Target, the flagellar assembly factor FliW from Clostridioides difficile: MMKITLKKGILGFENLKEYELLDIENEDILKEFNSTEEDCIGFIVVSPFEIIKEYEIVLNQETIEKLEVKSPNDIMLLNIITVGQTLEESTVNMKAPIVINVRNNCGMQIILQDEEYSIWHPLLRGDGGC

Starting design, a 68-residue minibinder: MMLTEFYFIVAALEEEAKRKGDYDEMVDSVFRLLKSFPEKIGKIFLAILERKYGKDPWFARLKEKYNN

The predicted pose of the binder on its target:
């Protein structure tokens, strides 16, 4: 369990800054990211590298300064999942990762400028295609 | 459905069950909700509920129903 402070809150929940990252029993990839300020506010998250192997971000200077990033090795990424009626209908917001500096446990959600990344990326794309 | 939406549904059902003093409808409703998802997702939501509600008697009833 990690406690995370967001310098800039999640879209739609901007007033909530204190979170915890929790493991889910018998689940290696998906995790809970829950507000510690509001009992019923939380998100299922995944590392985007589990979804797109070559996922790439460039942090702007504001983000580097707010999160006090000293090295690329400081960074962990979490992307929010929306569960559909099937696994094929479940999506990951690849456009708005939560960037966390694991050295100080501060984070913020950023919006990527790359038009390639989608808010509704399929959770189960798989490597094989077709 | 995001986790927040799932949490709000469960919290609303719990509030009604507390008001009625009867958890039967809550257990049935949450069971049907979990079964409406793919099995992997339903198990994930069940594990999340266990972390939050694992000491509540109604959850023990739900878990038994889900595993049967």
């Amino acid at each position: 369990m990690m406690k995370i402070t967001l310098k800039k809150g999640i879209l739609g929940f901007e007033n909530l800054k204190e979170y915890e990252l929790l493991d889910i029993e018998n689940e290696d990839i998906l995790k809970e990211f829950n507000s510690t300020e509001e009992d019923c506010i939380g998100f299922i998250v995944v590392s985007p590298f589990e979804i797109i192997k070559e996922y790439e971000i460039v942090l702007n200077q504001e983000t580097i300064e707010k999160l006090e990033v000293k090295s690329p090795n400081d960074i962990m990424l979490l992307n929010i999942i929306t569960v559909g009626q099937t696994l094929e209908e479940s999506t990951v917001n690849m456009k708005a990762p939560i960037v966390i500096n694991v050295r100080n446990n501060c984070g913020m959600q950023i919006i990527l400028q790359d038009e390639e990344y989608s808010i509704w990326h399929p959770l189960l794309r798989g490597d094989g295609g077709c | 459905m995001m986790l927040t939406e799932f949490y709000f549904i469960v919290a609303a059902l719990e509030e009604e069950a507390k008001r009625k003093g009867d958890y039967d409808e809550m257990v049935d409703s949450v069971f049907r909700l979990l079964k409406s998802f793919p099995e992997k997702i339903g198990k994930i939501f069940l594990a999340i509920l266990e972390r939050k509600y694992g000491k509540d008697p109604w959850f023990a009833r739900l878990k038994e129903k889900y595993n049967n």

The site centred on the target's Gly42–Ile44 strand, met by the binder's first helix. The binder's third helix reached target Ile24, Ile44 and the acidic Glu32 and Asp39, while its beginning and the preceding loop faced the target's Val83–Leu87 loop. All structures and effects on binding here are computed predictions, presumably reasonable but not measured.

## Variant 1: L3Y + I48V

L3Y + I48V was predicted to be strongly deleterious. In the starting design, the first reference, binder Leu3 lay against target Gly42, Phe43 and Ile44, and binder Ile48 against target Ile24, Glu32 and Ile44. The variant could not be placed reliably on the target. Tyrosine may have been too bulky or valine too short, but neither was tested alone.

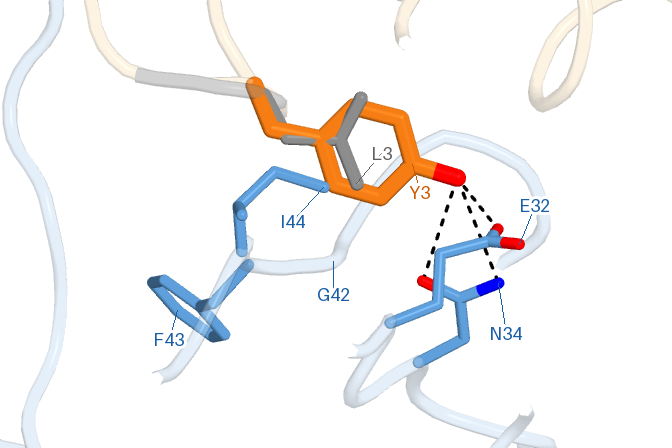
L3Y near target Glu32, Asn34 and Gly42–Ile44, with the old side chain gray, the new one orange and target residues blue. In every panel, a dashed line is a polar contact in that particular model; the description keeps to bonds found in a majority of the models.

## Variant 2: M1Y + I41L

M1Y + I41L underperformed in silico and was dropped. Binder residue 1 kept its backbone hydrogen bond to target Val83. Binder Ile41 had touched target Val83 and Leu87, whereas leucine retained only Leu87, and binder Ile48 lost target Ile24. Leucine's different branching may have fitted the loop less well, though M1Y could also have contributed.

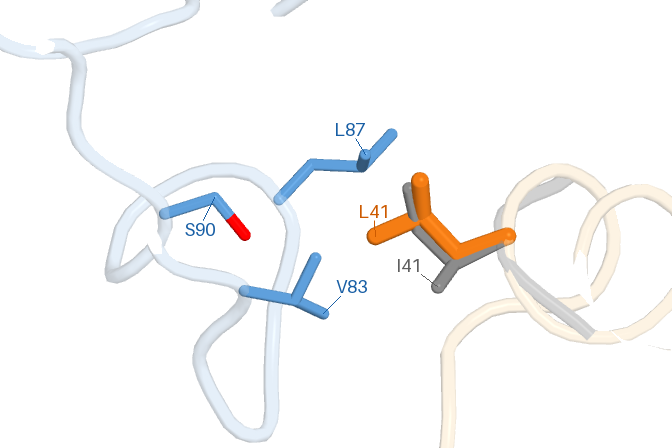
I41L with target Val83, Leu87 and Ser90.

## Variant 3: S36Q

S36Q was predicted to be neutral and was not kept. Serine and glutamine alike only grazed target Gln85 from the binder's second helix. Nearby contacts shifted, with target Leu87 meeting binder Lys40 instead of Pro38, to no apparent advantage.

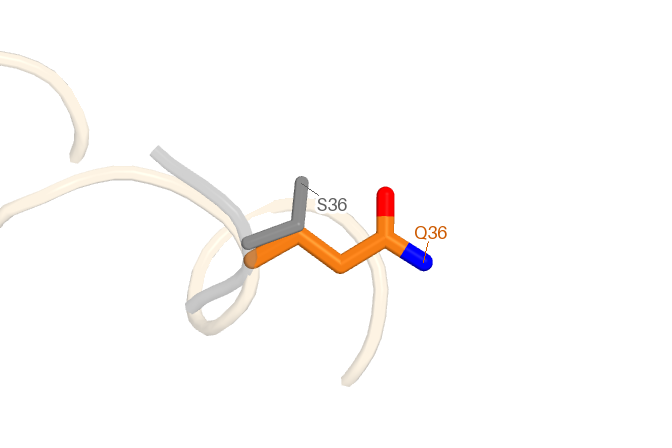
S36Q, with no target residue close enough to be drawn.

## Variant 4: F8M

F8M left predicted binding about the same, so the reference stood. Phe8, in the binder's first helix, had rested on target Cys40 and Ile41, which methionine only brushed. The aromatic contact therefore seemed dispensable.

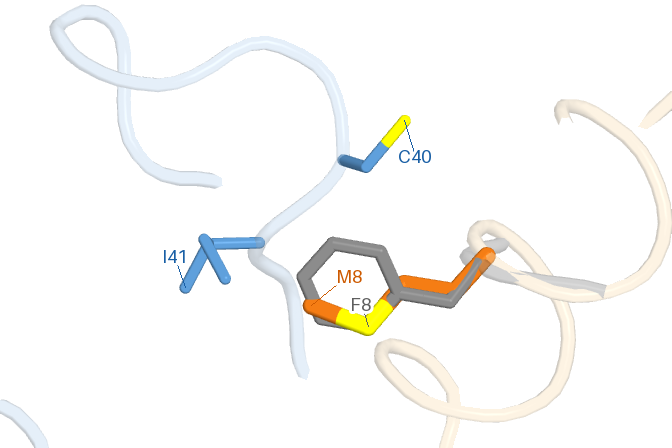
F8M beside target Cys40 and Ile41.

## Variant 5: M2Q + L13G

M2Q + L13G gave a slight predicted gain and became the reference. In the binder's N-terminal loop, Met2 had lain against target Phe43; glutamine instead touched target Thr82 and hydrogen-bonded to it. Binder residue 13, in the first helix, had no lasting target contact before or after. The gain could not be assigned to either edit.

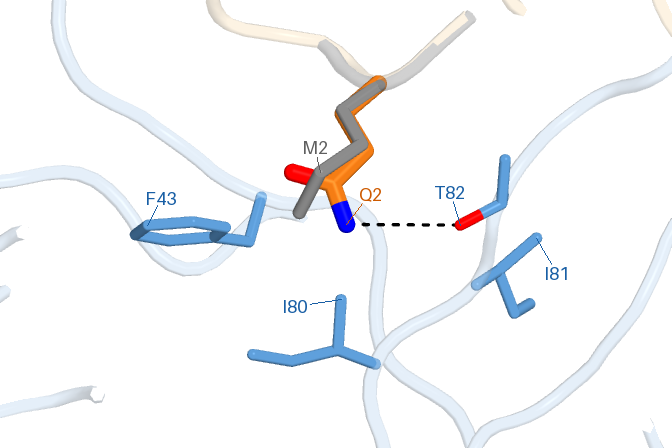
M2Q with target Phe43, Ile80, Ile81 and Thr82.

## Variant 6: Y7L

Y7L was neutral in silico and was set aside. Leucine preserved the first helix's contact with target Cys40 but could not make tyrosine's hydrogen bonds to target Glu32 and Asn34. Those bonds apparently added little here, perhaps because polar groups must shed water to form them.

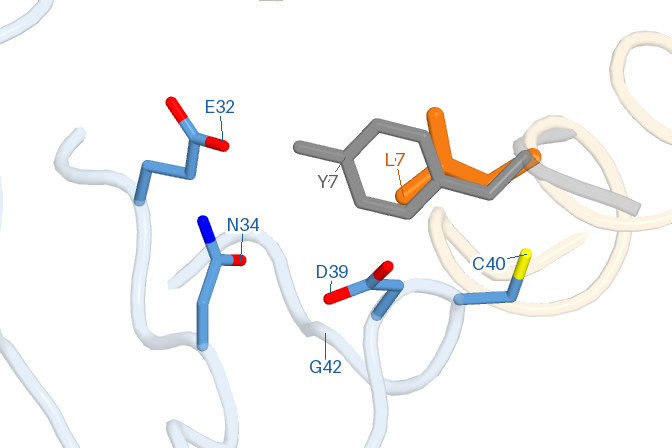
Y7L near target Glu32, Asn34 and Cys40.

## Variant 7: Q2M + Y7F

Q2M + Y7F was expected to enhance affinity slightly and was carried forward. Binder Met2 returned from target Thr82 to Phe43. Binder Phe7 kept target Cys40 but, lacking a hydroxyl, lost the bonds to Glu32 and Asn34. These contacts did not readily explain the gain, though they suggested that neither position required a side-chain hydrogen bond.

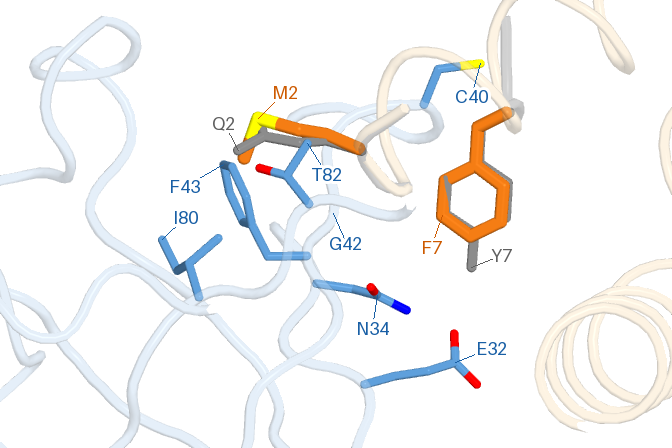
Y7F and Q2M with target Glu32, Asn34, Cys40, Phe43 and Thr82.

## Variant 8: L3Q + F37L

A large predicted loss followed L3Q + F37L, and the reference was retained. Binder Gln3 still lay along target Gly42–Ile44 and added a hydrogen bond to Asn34, but placing an amide against this hydrophobic surface may have cost more than the bond returned. In the binder's loop, Phe37 had pressed against target Val83, whereas leucine only skimmed Val83–Gln85. Binder Ile48 also lost target Ile24 and Ile44. Either edit could have been responsible.

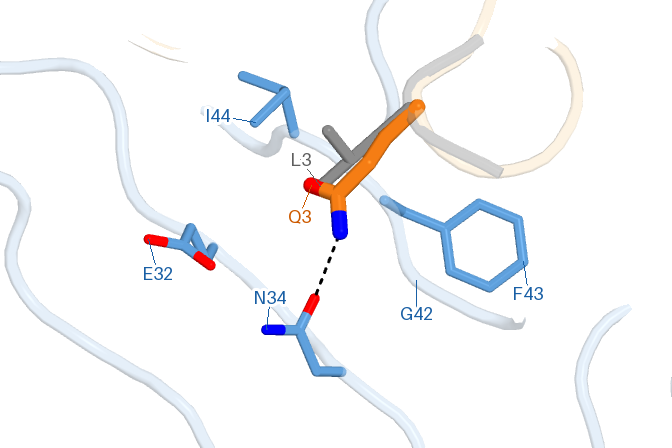
L3Q among target Glu32, Asn34 and Gly42–Ile44.

## Variant 9: M2Q + F8Q

M2Q + F8Q was predicted to be neutral and was not adopted. Binder Gln2 again exchanged target Phe43 for a hydrogen bond to Thr82, and binder Gln8 scarcely reached target Cys40 and Ile41. Together with the earlier variants, this suggested that both positions were tolerant.

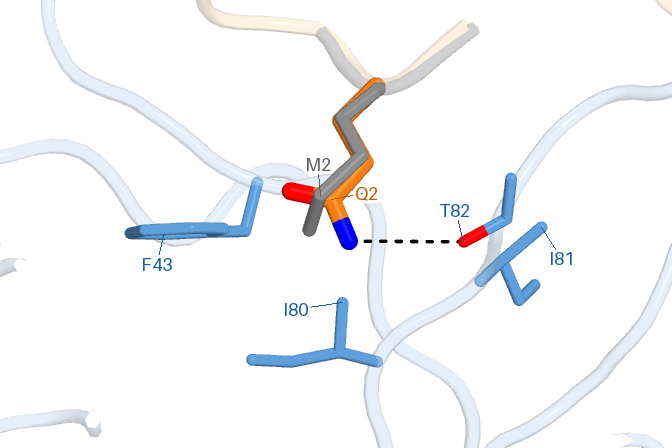
M2Q beside target Phe43 and Ile80–Thr82.

## Variant 10: F45M

F45M was predicted to improve binding and became the reference. In the binder's third helix, Phe45 had contacted target Ile44 and Val83; methionine kept only Ile44. A flexible hydrophobic chain may have settled more easily than a rigid ring, but the contacts alone did not explain the gain.

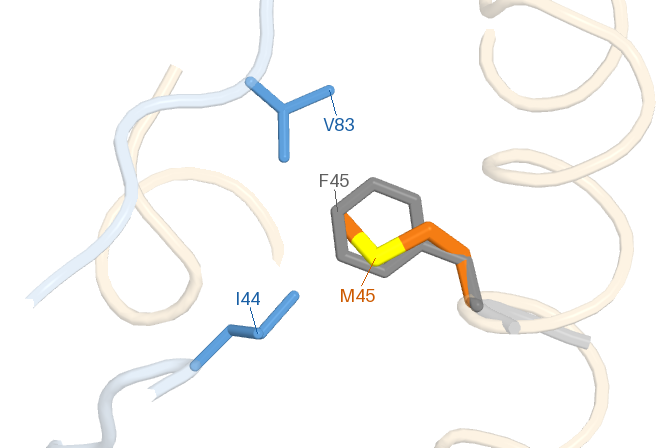
F45M with target Ile44 and Val83.

## Variant 11: F7Y + P38E

F7Y + P38E outperformed the reference in silico and replaced it. Binder Tyr7 recovered its hydrogen bonds to target Glu32 and Asn34 and touched Gly42 as well as Cys40. In the binder's loop, Pro38 had leaned on target Gln85–Leu87. Glu38 stayed against Thr86, formed a backbone-to-backbone hydrogen bond with Gln85 and bonded to the backbone of Leu87. Binder Phe37 and Lys40 also gained contacts with this target loop.

Replacing proline frees a backbone NH, and glutamate can accept hydrogen bonds, which plausibly suited the loop's available backbone. Neither edit was isolated, however.

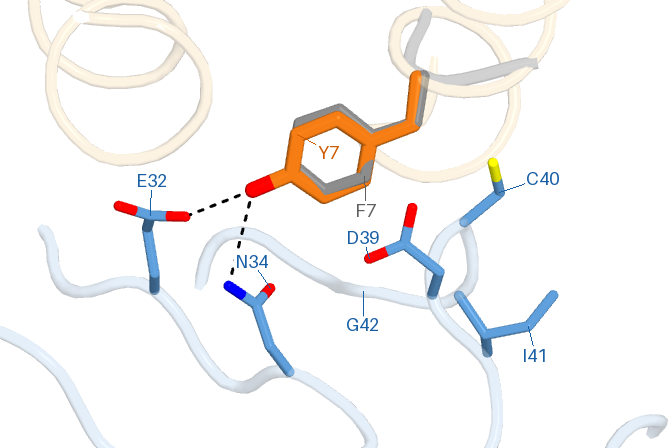
F7Y near target Glu32, Asn34, Cys40 and Gly42.

## Variant 12: F31Y + M45F

F31Y + M45F brought no clear predicted change and was not kept. Binder residue 31, in the second helix, made no consistent target contact in either form. Binder Met45 had by now only grazed target Ile44, and phenylalanine reached Val83 instead. Methionine's earlier advantage may have depended on its surroundings, or F31Y may have offset its removal.

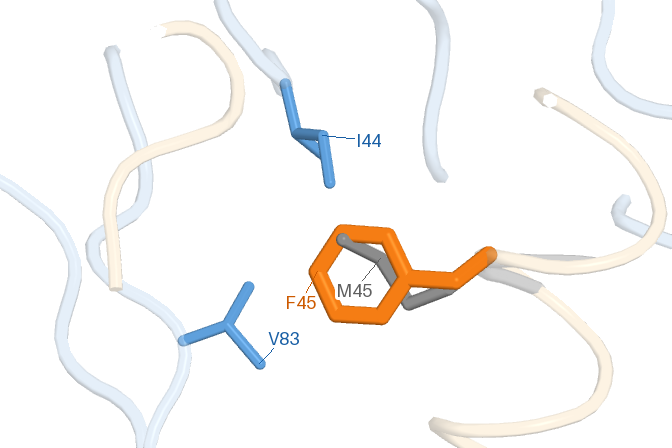
M45F beside target Ile44 and Val83.

## Variant 13: I41N

I41N was predicted to impair binding severely and was discarded. Ile41, early in the binder's third helix, had nestled against target Thr86 and Leu87. Asparagine instead touched target Val83 and hydrogen-bonded to Ser90 and the backbones of Gly84 and Thr86. The new bonds apparently could not repay the loss of hydrophobic packing and the cost of stripping water from an amide.

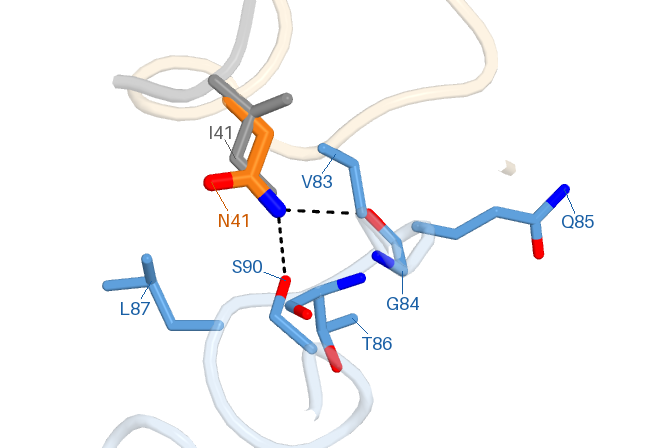
I41N with target Val83–Leu87 and Ser90.

## Variant 14: T4S + D56Y

T4S + D56Y was expected to reduce affinity slightly and was dropped. In the binder's first helix, Ser4 preserved threonine's hydrogen bonds to target Gly42 but lost its contact with target Ile41. Binder loop residue 56 had no stable target contact either way. The missing methyl group was a plausible cause, although D56Y could not be excluded.

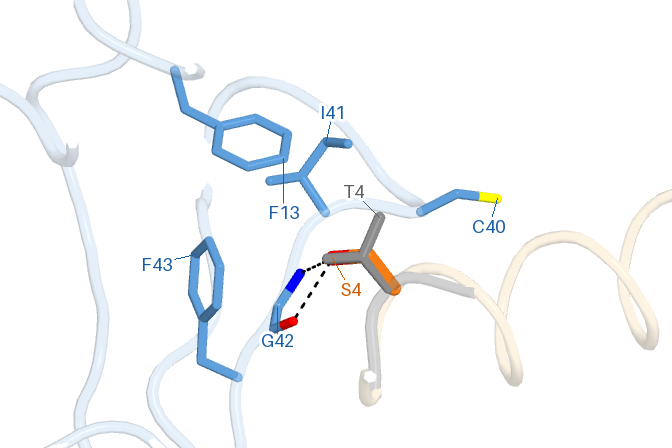
T4S near target Phe13 and Cys40–Phe43.

## The final design and what FliW favors

The best design overall was variant 11: MMLTEFYFIVAAGEEEAKRKGDYDEMVDSVFRLLKSFEEKIGKIMLAILERKYGKDPWFARLKEKYNN

It carried L13G + P38E + F45M and far outperformed the starting design in silico.

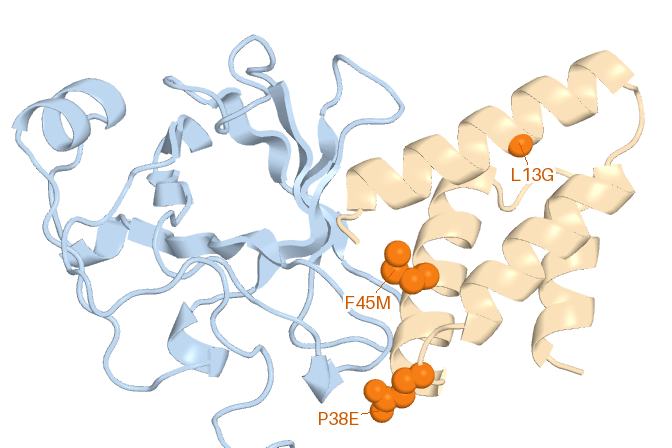
The final complex, with the target pale blue, the binder pale orange and side chains that differ from the start as orange spheres.

Along the target's Gly42–Ile44 strand, the predictions favored keeping binder Leu3 and Ile48 as aliphatic contacts, with Thr4 supplying both a hydroxyl and a methyl group, although all three were changed only in paired edits. Against the target's Val83–Leu87 loop, they favored hydrophobic Ile41 and backbone-bonding Glu38, the latter tested together with Tyr7. Methionine was preferred at binder position 45 in at least one background. Binder Arg51 and Lys52 formed salt bridges with target Glu32 and Asp39, respectively, but were never varied.

Binder positions 2, 7, 8 and 36 appeared tolerant of the substitutions tried. The predictions argued most directly against asparagine at binder position 41, and more tentatively against bulky or polar residues at 3 and smaller ones at 4, 37 and 48. They favored preserving close hydrophobic packing at 3 and 41 over trading it for extra hydrogen bonds.